Client: The target is a molybdopterin synthase sulfur carrier subunit from Armatimonadota: MTFEVKLFAYLREEHGDSVVVDSSPTAEALLERLYSMGIDTSACRLAVNQEFVEPSFAIKEGDELAVIPPVSGG

The starting antibody Fv, numbered sequentially along each chain, is: VH: EVQLVQSGAEVKEPGSSVKVSCKASGGSISNFSISWVRQAPGQGLEWMGVIFPLFGYTNYAQKFQGRVTITADESTTTVYMELSSLRSDDTALYYCARNPRKPREDEDSKKDKNPWGQGTLVTVSS VL: AIRMTQSPSSLSASVGDRVTITCRASQSISSYLNWYQQKPGKAPKVLIYGASSLQSGVPSRFSGSGSGTDFTLTISRLQPEDFATYYCQQYNFEWGSFGGGTKVEIK

Co-folded model of the target and the binder:
């Protein structure tokens, strides 16, 4: 499936406001796919429709996706 | 299900700080984002910042950068907003609010509740 | 920061009118825009999520459209309970700047 994913903080600065990615439709698979593309999601969480989700969460077409990085220095 | 209850009204001197609390009841705050929004008398809504409590991730409106601090305490299910260096134009009703969620077909429609706190009036004396 | 320009700032209308409120973002926000209704003395309430998704319990006479920079809230047949102030809010950057609001008053 093809997803558009919002990026924030240092990810946005490095890779832009959003990225389009093809992956299996789970939160875990999406994060792993982004990592393989050079976007360091290793310490990040996926938010779906403004809410954090578990790794196995089934993503659907129309879901709003954001990768939330950890608090920098904080 | 989740309700947001804020601390009471405050009267402050110019140059001081205020810390407003926003306690969630009926559920955890870990998974969703909380915004702080203020409204001066007779004025529009003004977004101040957001916190994602799970990470402590915060982001602040440029206008408030350096004066506002938003924190969370998961053990008490409470979010705080502290605004420093107060001046008379900071007089406003301060709200905490869960950010809106997109309705989703496979979710209970009752889960799309987007609670706002009752508001906390902060008056900065002239 | 994203500036949100909402127009008109106020309007007068009669029951049954079609009302259109616009919101313009200073740069593209994709479809990451919400619409709120606020009545005097009350907290705002979400009407539309993500430019066009109607929230549960919101009457179907409300609709939203647009993407990129230009967004519209439409009330197809204004009812007495719709006299309120309406705000747009972007959530693409920083989660939150609001438009200046549109007060809808009875003519």
């Amino acid at each position: 499936m093809t997803f558009e994913v919002k990026l924030f903080a240092y990810l946005r600065e490095e890779h832009g406001d959003s990225v389009v990615v093809d992956s299996s439709p789970t939160a875990e698979a999406l994060l792993e796919r982004l990592y393989s593309m050079g976007i360091d999601t290793s310490a990040c969480r996926l938010a779906v429709n403004q809410e954090f989700v578990e790794p196995s969460f089934a993503i659907k077409e129309g879901d709003e996706l954001a990768v939330i990085p950890p608090v920098s220095g904080g | 299900e989740v309700q947001l209850v804020q601390s009471g009204a405050e009267v402050k001197e110019p140059g001081s700080s205020v810390k407003v609390s926003c306690k969630a009841s009926g559920g955890s705050i870990s998974n969703f984002s909380i915004s702080w929004v203020r409204q001066a008398p007779g004025q529009g809504l003004e977004w101040m910042g957001v916190i994602f409590p799970l990470f402590g991730y915060t982001n602040y409106a440029q206008k408030f950068q350096g004066r506002v601090t938003i924190t969370a305490d998961e053990s008490t299910t409470t979010v705080y907003m502290e605004l420093s260096s107060l001046r008379s134009d900071d007089t406003a009703l301060y709200y905490c609010a869960r950010n809106p969620r997109k309705p989703r077909e496979d979710e209970d429609s009752k889960k799309d509740k987007n609670p706002w706190g009752q508001g906390t009036l902060v008056t900065v004396s002239s | 920061a994203i500036r949100m320009t909402q127009s008109p700032s106020s309007l007068s209308a009669s029951v049954g009118d079609r009302v259109t409120i616009t919101c313009r973002a200073s740069q593209s926000i994709s479809s990451y825009l919400n619409w709120y209704q606020q009545k005097p003395g009350k907290a705002p309430k979400v009407l539309i999520y993500g430019a066009s998704s109607l929230q549960s319990g919101v009457p179907s006479r409300f609709s939203g459209s647009g993407s990129g920079t230009d967004f519209t809230l439409t009330i197809s047949r204004l009812q007495p309970e719709d006299f309120a102030t309406y705000y747009c809010q972007q959530y693409n950057f920083e989660w939150g700047s609001f438009g200046g609001g549109t007060k809808v008053e009875i003519k």

Where does it sit?

Consultant: Across the target's Gln50 to Phe52, Phe57 to Glu64 and Ile68 to Pro70, reaching Lys6 and Phe8. Every structure and outcome here is computed, not measured.

Client: Is the mutant with heavy-chain Arg104Ile and light-chain Asn92Ile going to bind worse?

Consultant: Yes, far worse, by prediction. Arg104 salt-bridges target Asp63 and hydrogen-bonds to Ala58's backbone, which isoleucine's side chain cannot do. Asn92 makes a backbone hydrogen bond to target Arg12. The mutant cannot be placed reliably, so its contacts are unknown.

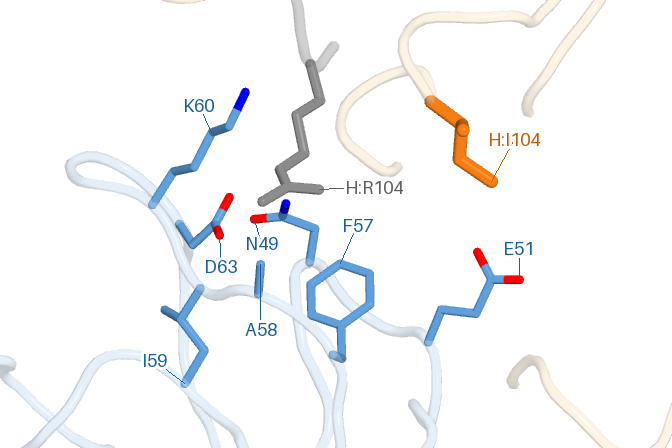
Heavy-chain Arg104Ile, overlaid on the incumbent's pose near target Ala58 and Asp63, with the old side chain gray, the new orange and target residues blue. These views use one predicted model apiece and draw its polar contacts as dashes; the text follows the consensus of the predictions, so the two can differ.

Client: Explain what heavy-chain Arg101Leu and light-chain Tyr91Leu do.

Consultant: They impair predicted binding. Arg101 pairs with target Glu51, and Tyr91 hydrogen-bonds to target Glu64. Leucine offers neither charge nor hydroxyl, a plausible cause, though the new pose is uncertain.

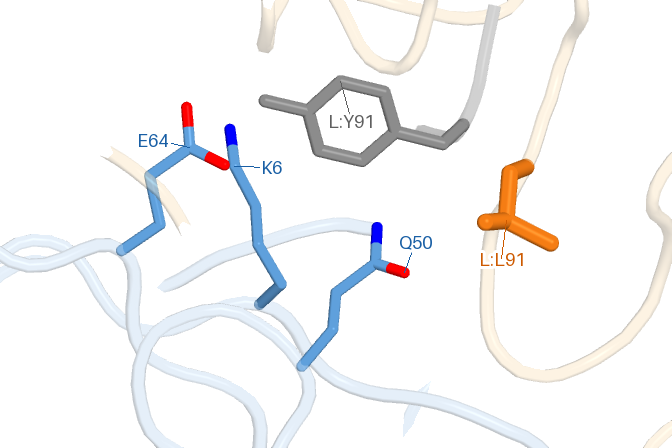
Light-chain Tyr91Leu near target Lys6, Gln50 and Glu64.

Client: I'm curious whether heavy-chain Asn31Arg with Asp106Trp holds the target more firmly.

Consultant: No, much less firmly in the model. Asn31 bonds backbone to backbone with target Phe52, and Asp106 salt-bridges target Lys60. Tryptophan forfeits that pairing, but no trustworthy pose emerges, and either substitution could be responsible.

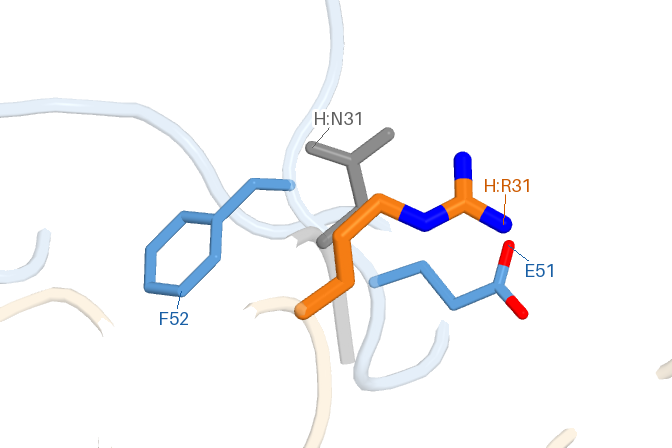
Heavy-chain Asn31Arg near target Glu51 and Phe52.

Client: Is heavy-chain Phe32Arg going to bind worse?

Consultant: No, it is predicted to bind better. Phenylalanine only grazes target Gln50, whereas arginine rests against Glu51, probably suiting its negative charge. Heavy-chain Lys111 also replaces Arg98 in a salt bridge to Glu51. This becomes the incumbent.

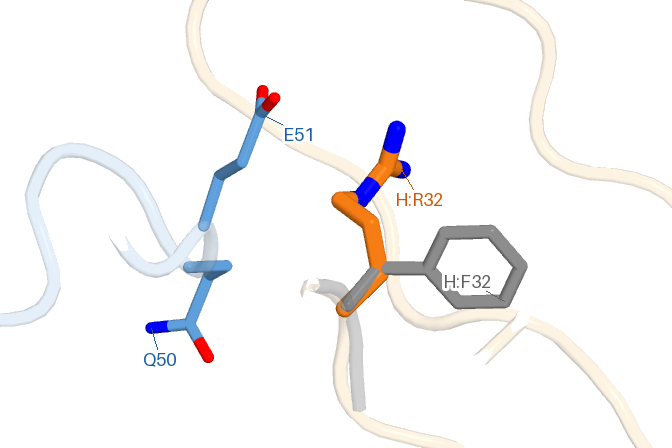
Heavy-chain Phe32Arg near target Gln50 and Glu51.

Client: What do heavy-chain Asn31Gln and light-chain Tyr49Phe do?

Consultant: They weaken modelled binding. Gln31 keeps the backbone bond to target Phe52, but Phe49, lacking the hydroxyl, loses both its hydrogen bond and its packing with target Glu64. Heavy-chain Lys111's salt bridge also goes. The hydroxyl is a suspect, though not isolated.

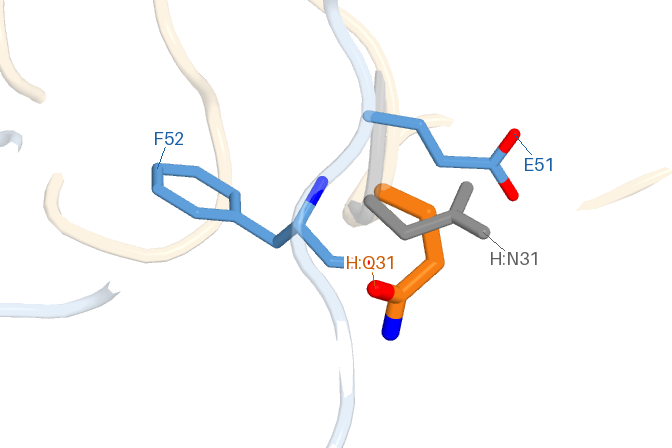
Heavy-chain Asn31Gln near target Glu51 and Phe52.

Client: Does heavy-chain Phe52Trp with light-chain Tyr32Lys give a firmer hold?

Consultant: Yes, a far firmer one is predicted. The larger tryptophan keeps target Phe52 and Ile68 while also covering Ala47 and Gln50. Lys32 gives up tyrosine's packing on target Lys6 but salt-bridges Glu64. Either could contribute, and both join the incumbent.

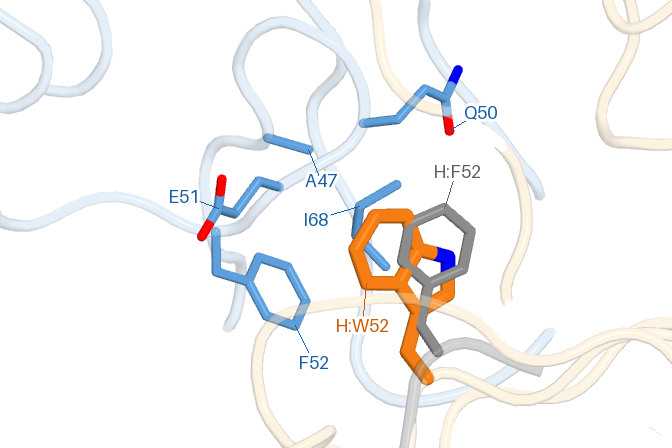
Heavy-chain Phe52Trp near target Ala47, Gln50, Phe52 and Ile68.

Client: Will light-chain Phe93Leu bind worse?

Consultant: No, about equally, by prediction. Leucine still touches target Asp17 and adds packing and a backbone hydrogen bond with Arg12, while light-chain Lys32 loses packing on Glu64. The ring seems dispensable, and the incumbent stays.

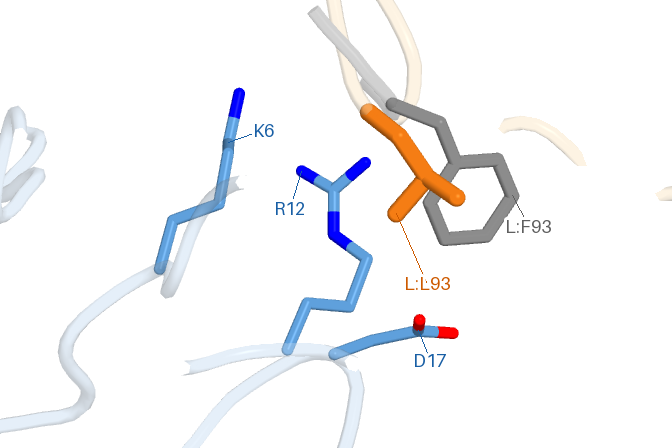
Light-chain Phe93Leu near target Lys6, Arg12 and Asp17.

Client: Explain the effect of heavy-chain Arg32Leu with Arg104Ile.

Consultant: They severely impair predicted binding. Positive charges beside target Glu51 and Asp63 give way to hydrocarbon, presumably a poor match for those acids. The resulting pose is too doubtful to interpret.

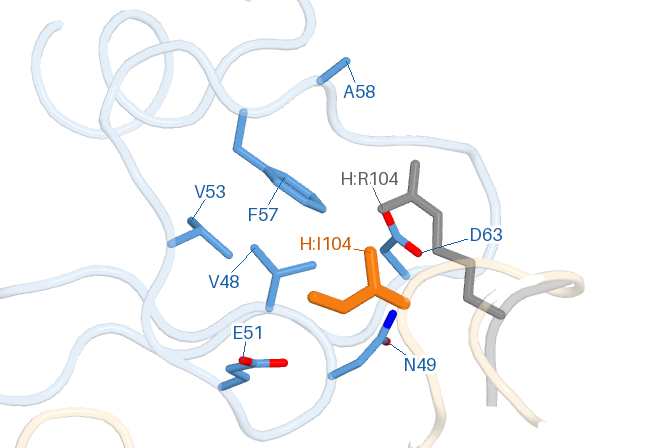
Heavy-chain Arg104Ile, overlaid on the incumbent's pose near target Phe57, Ala58 and Asp63.

Client: I'd like to know whether heavy-chain Tyr57Leu with light-chain Phe93Asn binds more firmly.

Consultant: No, far less firmly, as modelled. Leu57 keeps target Ile68 and Val71, trading Pro69 for Phe8. Asn93 adds hydrogen bonds to target Lys6, Arg12 and Asp17. Heavy-chain Lys102 loses its backbone bond to target Asn49, but the contacts don't explain so large a drop.

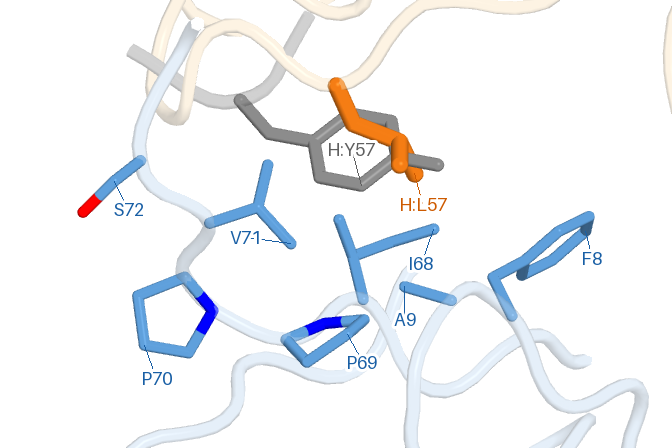
Heavy-chain Tyr57Leu near target Phe8, Ile68, Pro69 and Val71.

Client: Is heavy-chain Ser30Asp with Trp52Phe going to bind worse?

Consultant: Yes, much worse, by prediction. Asp30 loses serine's faint touch on target Phe52. The smaller ring at heavy-chain 52 no longer covers target Gln50, and nearby packing on Phe52 and Cys44 slips. That suggests tryptophan fits better, although the added acid may also cost something.

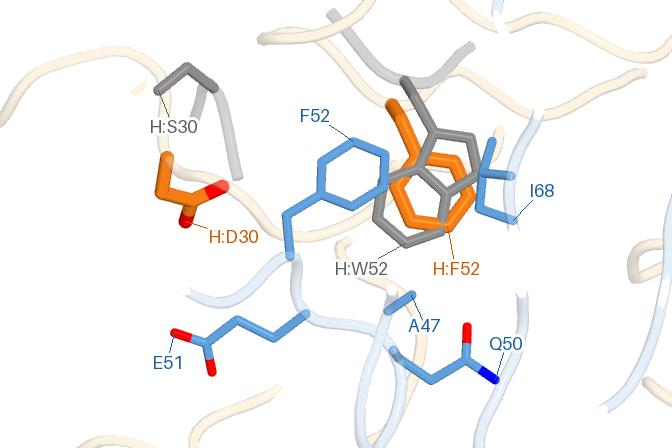
Heavy-chain Trp52Phe and Ser30Asp near target Ala47, Gln50, Phe52 and Ile68.

Client: What do heavy-chain Tyr57Leu and light-chain Tyr91Arg do?

Consultant: They greatly weaken computed binding. Tyr57 lies against target Ile68, Pro69 and Val71, and Tyr91 packs and hydrogen-bonds with Glu64. Arginine might complement that acid, but charge alone apparently isn't enough. With no dependable pose, the cause stays open.

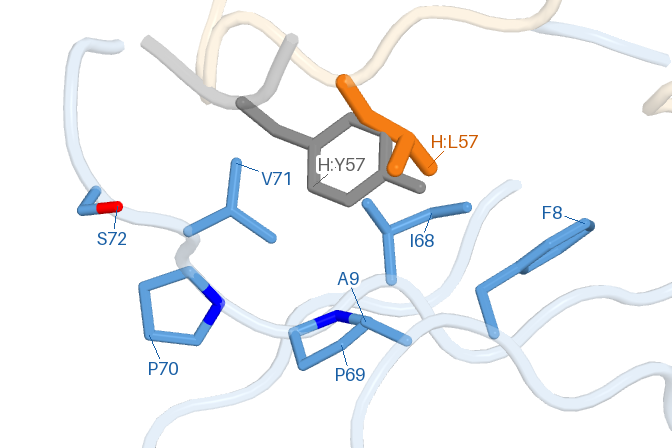
Heavy-chain Tyr57Leu near target Ile68, Pro69 and Val71.

Client: Does heavy-chain Leu54Ser with Phe55Met leave the target more firmly bound?

Consultant: Yes, more firmly in the prediction. Ser54 largely relinquishes leucine's contact with target Phe52. Met55 keeps target Cys44, Arg45, Pro69 and Pro70 and adds Phe52 and Ile68. Flexible methionine may follow this surface better, perhaps using room that serine frees. Both enter the incumbent.

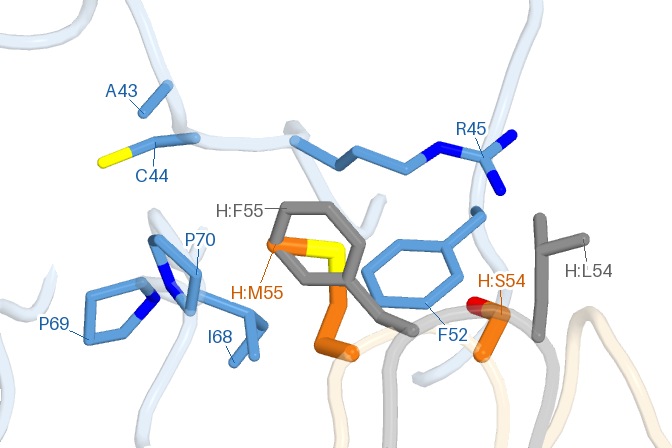
Heavy-chain Phe55Met and Leu54Ser near target Arg45, Phe52, Ile68 and Pro70.

Client: Will heavy-chain Arg101Glu with Asp106Val bind worse?

Consultant: Yes, far worse is predicted. Their salt bridges to target Glu51 and Lys60 vanish, and Glu101 puts a negative charge beside Glu51, probably repelling it. Light-chain Tyr49 also loses target Glu64.

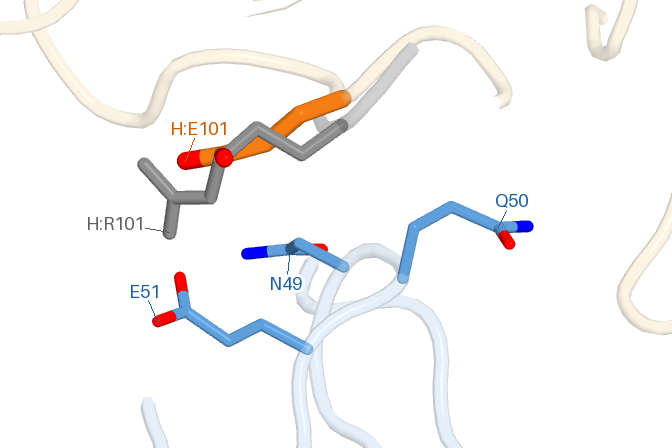
Heavy-chain Arg101Glu near target Asn49, Gln50 and Glu51.

Client: Explain what light-chain Lys32Phe and Phe93Glu do.

Consultant: They leave predicted binding essentially unchanged. In the incumbent, Lys32 touches target Glu64 but sits near the like-charged Lys6; phenylalanine packs against both. Glu93 lets go of target Lys6 and Asp17. The effects may be small or may cancel, and neither substitution is kept.

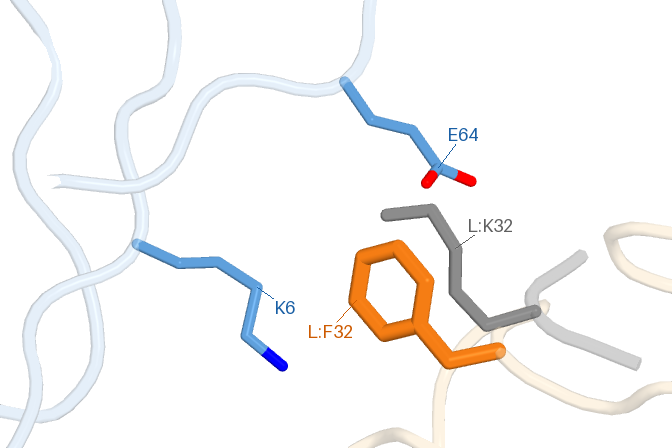
Light-chain Lys32Phe near target Lys6 and Glu64.

Client: I'm curious whether heavy-chain Lys102Tyr with light-chain Glu94Pro binds more firmly.

Consultant: No, far less firmly in the model. Pro94 still touches target Phe8. Tyr102 keeps the backbone bond to target Asn49 but loses lysine's hydrogen bond to Gly62 and packing on Glu64. Light-chain Tyr49 and Tyr91 lose their Glu64 hydrogen bonds too, so the ring may disrupt this polar cluster, though proline could contribute.

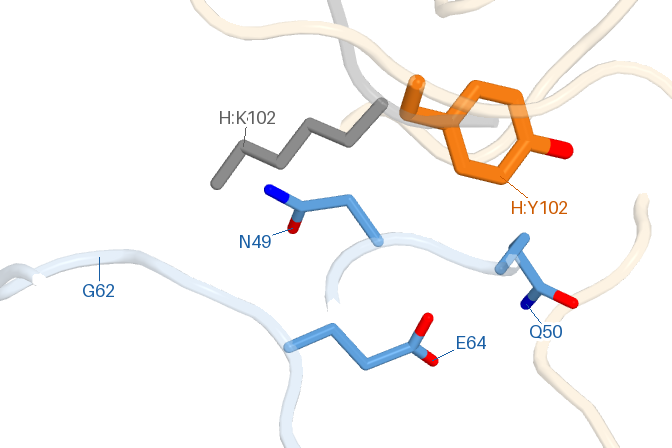
Heavy-chain Lys102Tyr near target Asn49, Gln50, Gly62 and Glu64.

Client: Is heavy-chain Tyr57Glu going to bind worse?

Consultant: No, about equally, by prediction. Glutamate keeps target Ile68 and Pro69 while losing Phe8 and Val71. The ring appears optional, so its loss alone is unlikely to explain the Tyr57Leu mutants. The incumbent stays.

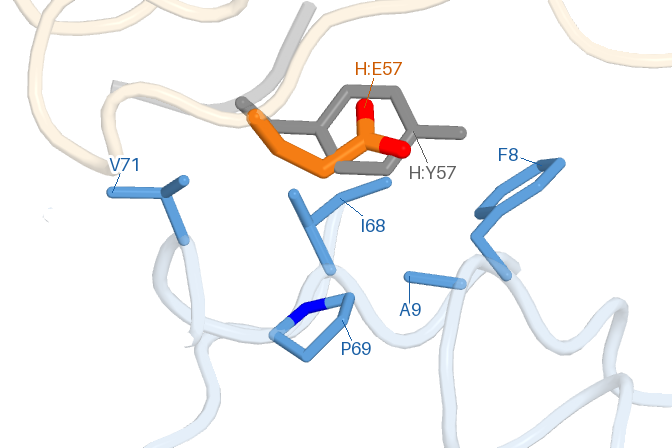
Heavy-chain Tyr57Glu near target Phe8, Ile68, Pro69 and Val71.

Client: What do heavy-chain Gly56Asp and light-chain Lys32Thr do?

Consultant: They leave modelled binding about the same. Heavy-chain 56 merely brushes the target, at Val71 before and Ser72 after. Thr32 loses target Glu64 but removes the positive charge near Lys6, perhaps an even trade. Neither is kept.

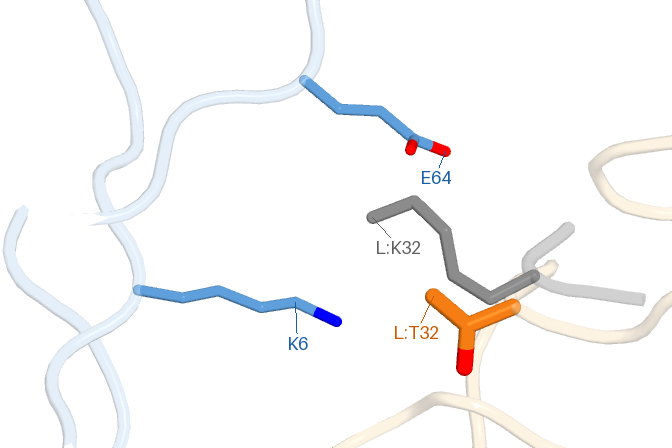
Light-chain Lys32Thr near target Lys6 and Glu64.

Client: Which design is best overall?

Consultant: The one with heavy-chain Phe32Arg, Phe52Trp, Leu54Ser and Phe55Met plus light-chain Tyr32Lys, predicted to bind far better than the start, with a confidently modelled interface: VH: EVQLVQSGAEVKEPGSSVKVSCKASGGSISNRSISWVRQAPGQGLEWMGVIWPSMGYTNYAQKFQGRVTITADESTTTVYMELSSLRSDDTALYYCARNPRKPREDEDSKKDKNPWGQGTLVTVSS VL: AIRMTQSPSSLSASVGDRVTITCRASQSISSKLNWYQQKPGKAPKVLIYGASSLQSGVPSRFSGSGSGTDFTLTISRLQPEDFATYYCQQYNFEWGSFGGGTKVEIK

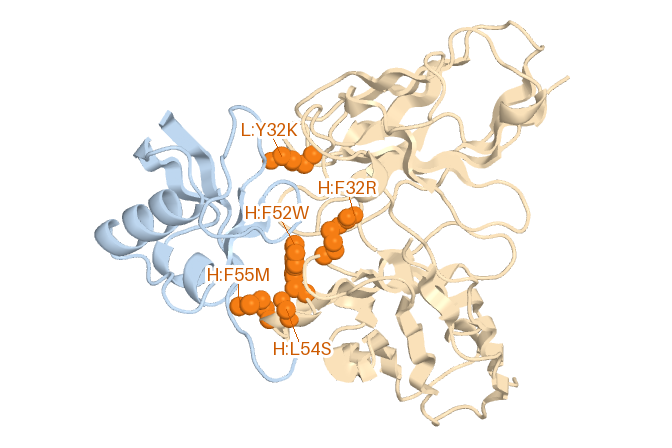
The final complex, with the target pale blue, the binder pale orange and side chains differing from the start as orange spheres.

Client: What does this target want from a binder?

Consultant: The predictions favor broad hydrophobic coverage around target Phe52 and Ile68, from tryptophan at heavy-chain 52 and methionine at 55 beside a small serine at 54. They also favor matched charges: heavy-chain Arg32, Arg101 and Lys111 at target Glu51, Arg104 at Asp63, and Asp106 at Lys60. Target Glu64 appears best served by heavy-chain Lys102 and the hydroxyls of light-chain Tyr49 and Tyr91. Heavy-chain 56 and 57 and light-chain 32 and 93 tolerate some substitutions, although mutants with heavy-chain Leu57 or light-chain Asn93 fare poorly.

Most of this evidence comes from paired substitutions, so individual roles are inferred. The predictions argue against shrinking heavy-chain Trp52, placing an acid beside target Glu51, or trading the charged and hydrogen-bonding side chains for hydrophobic ones.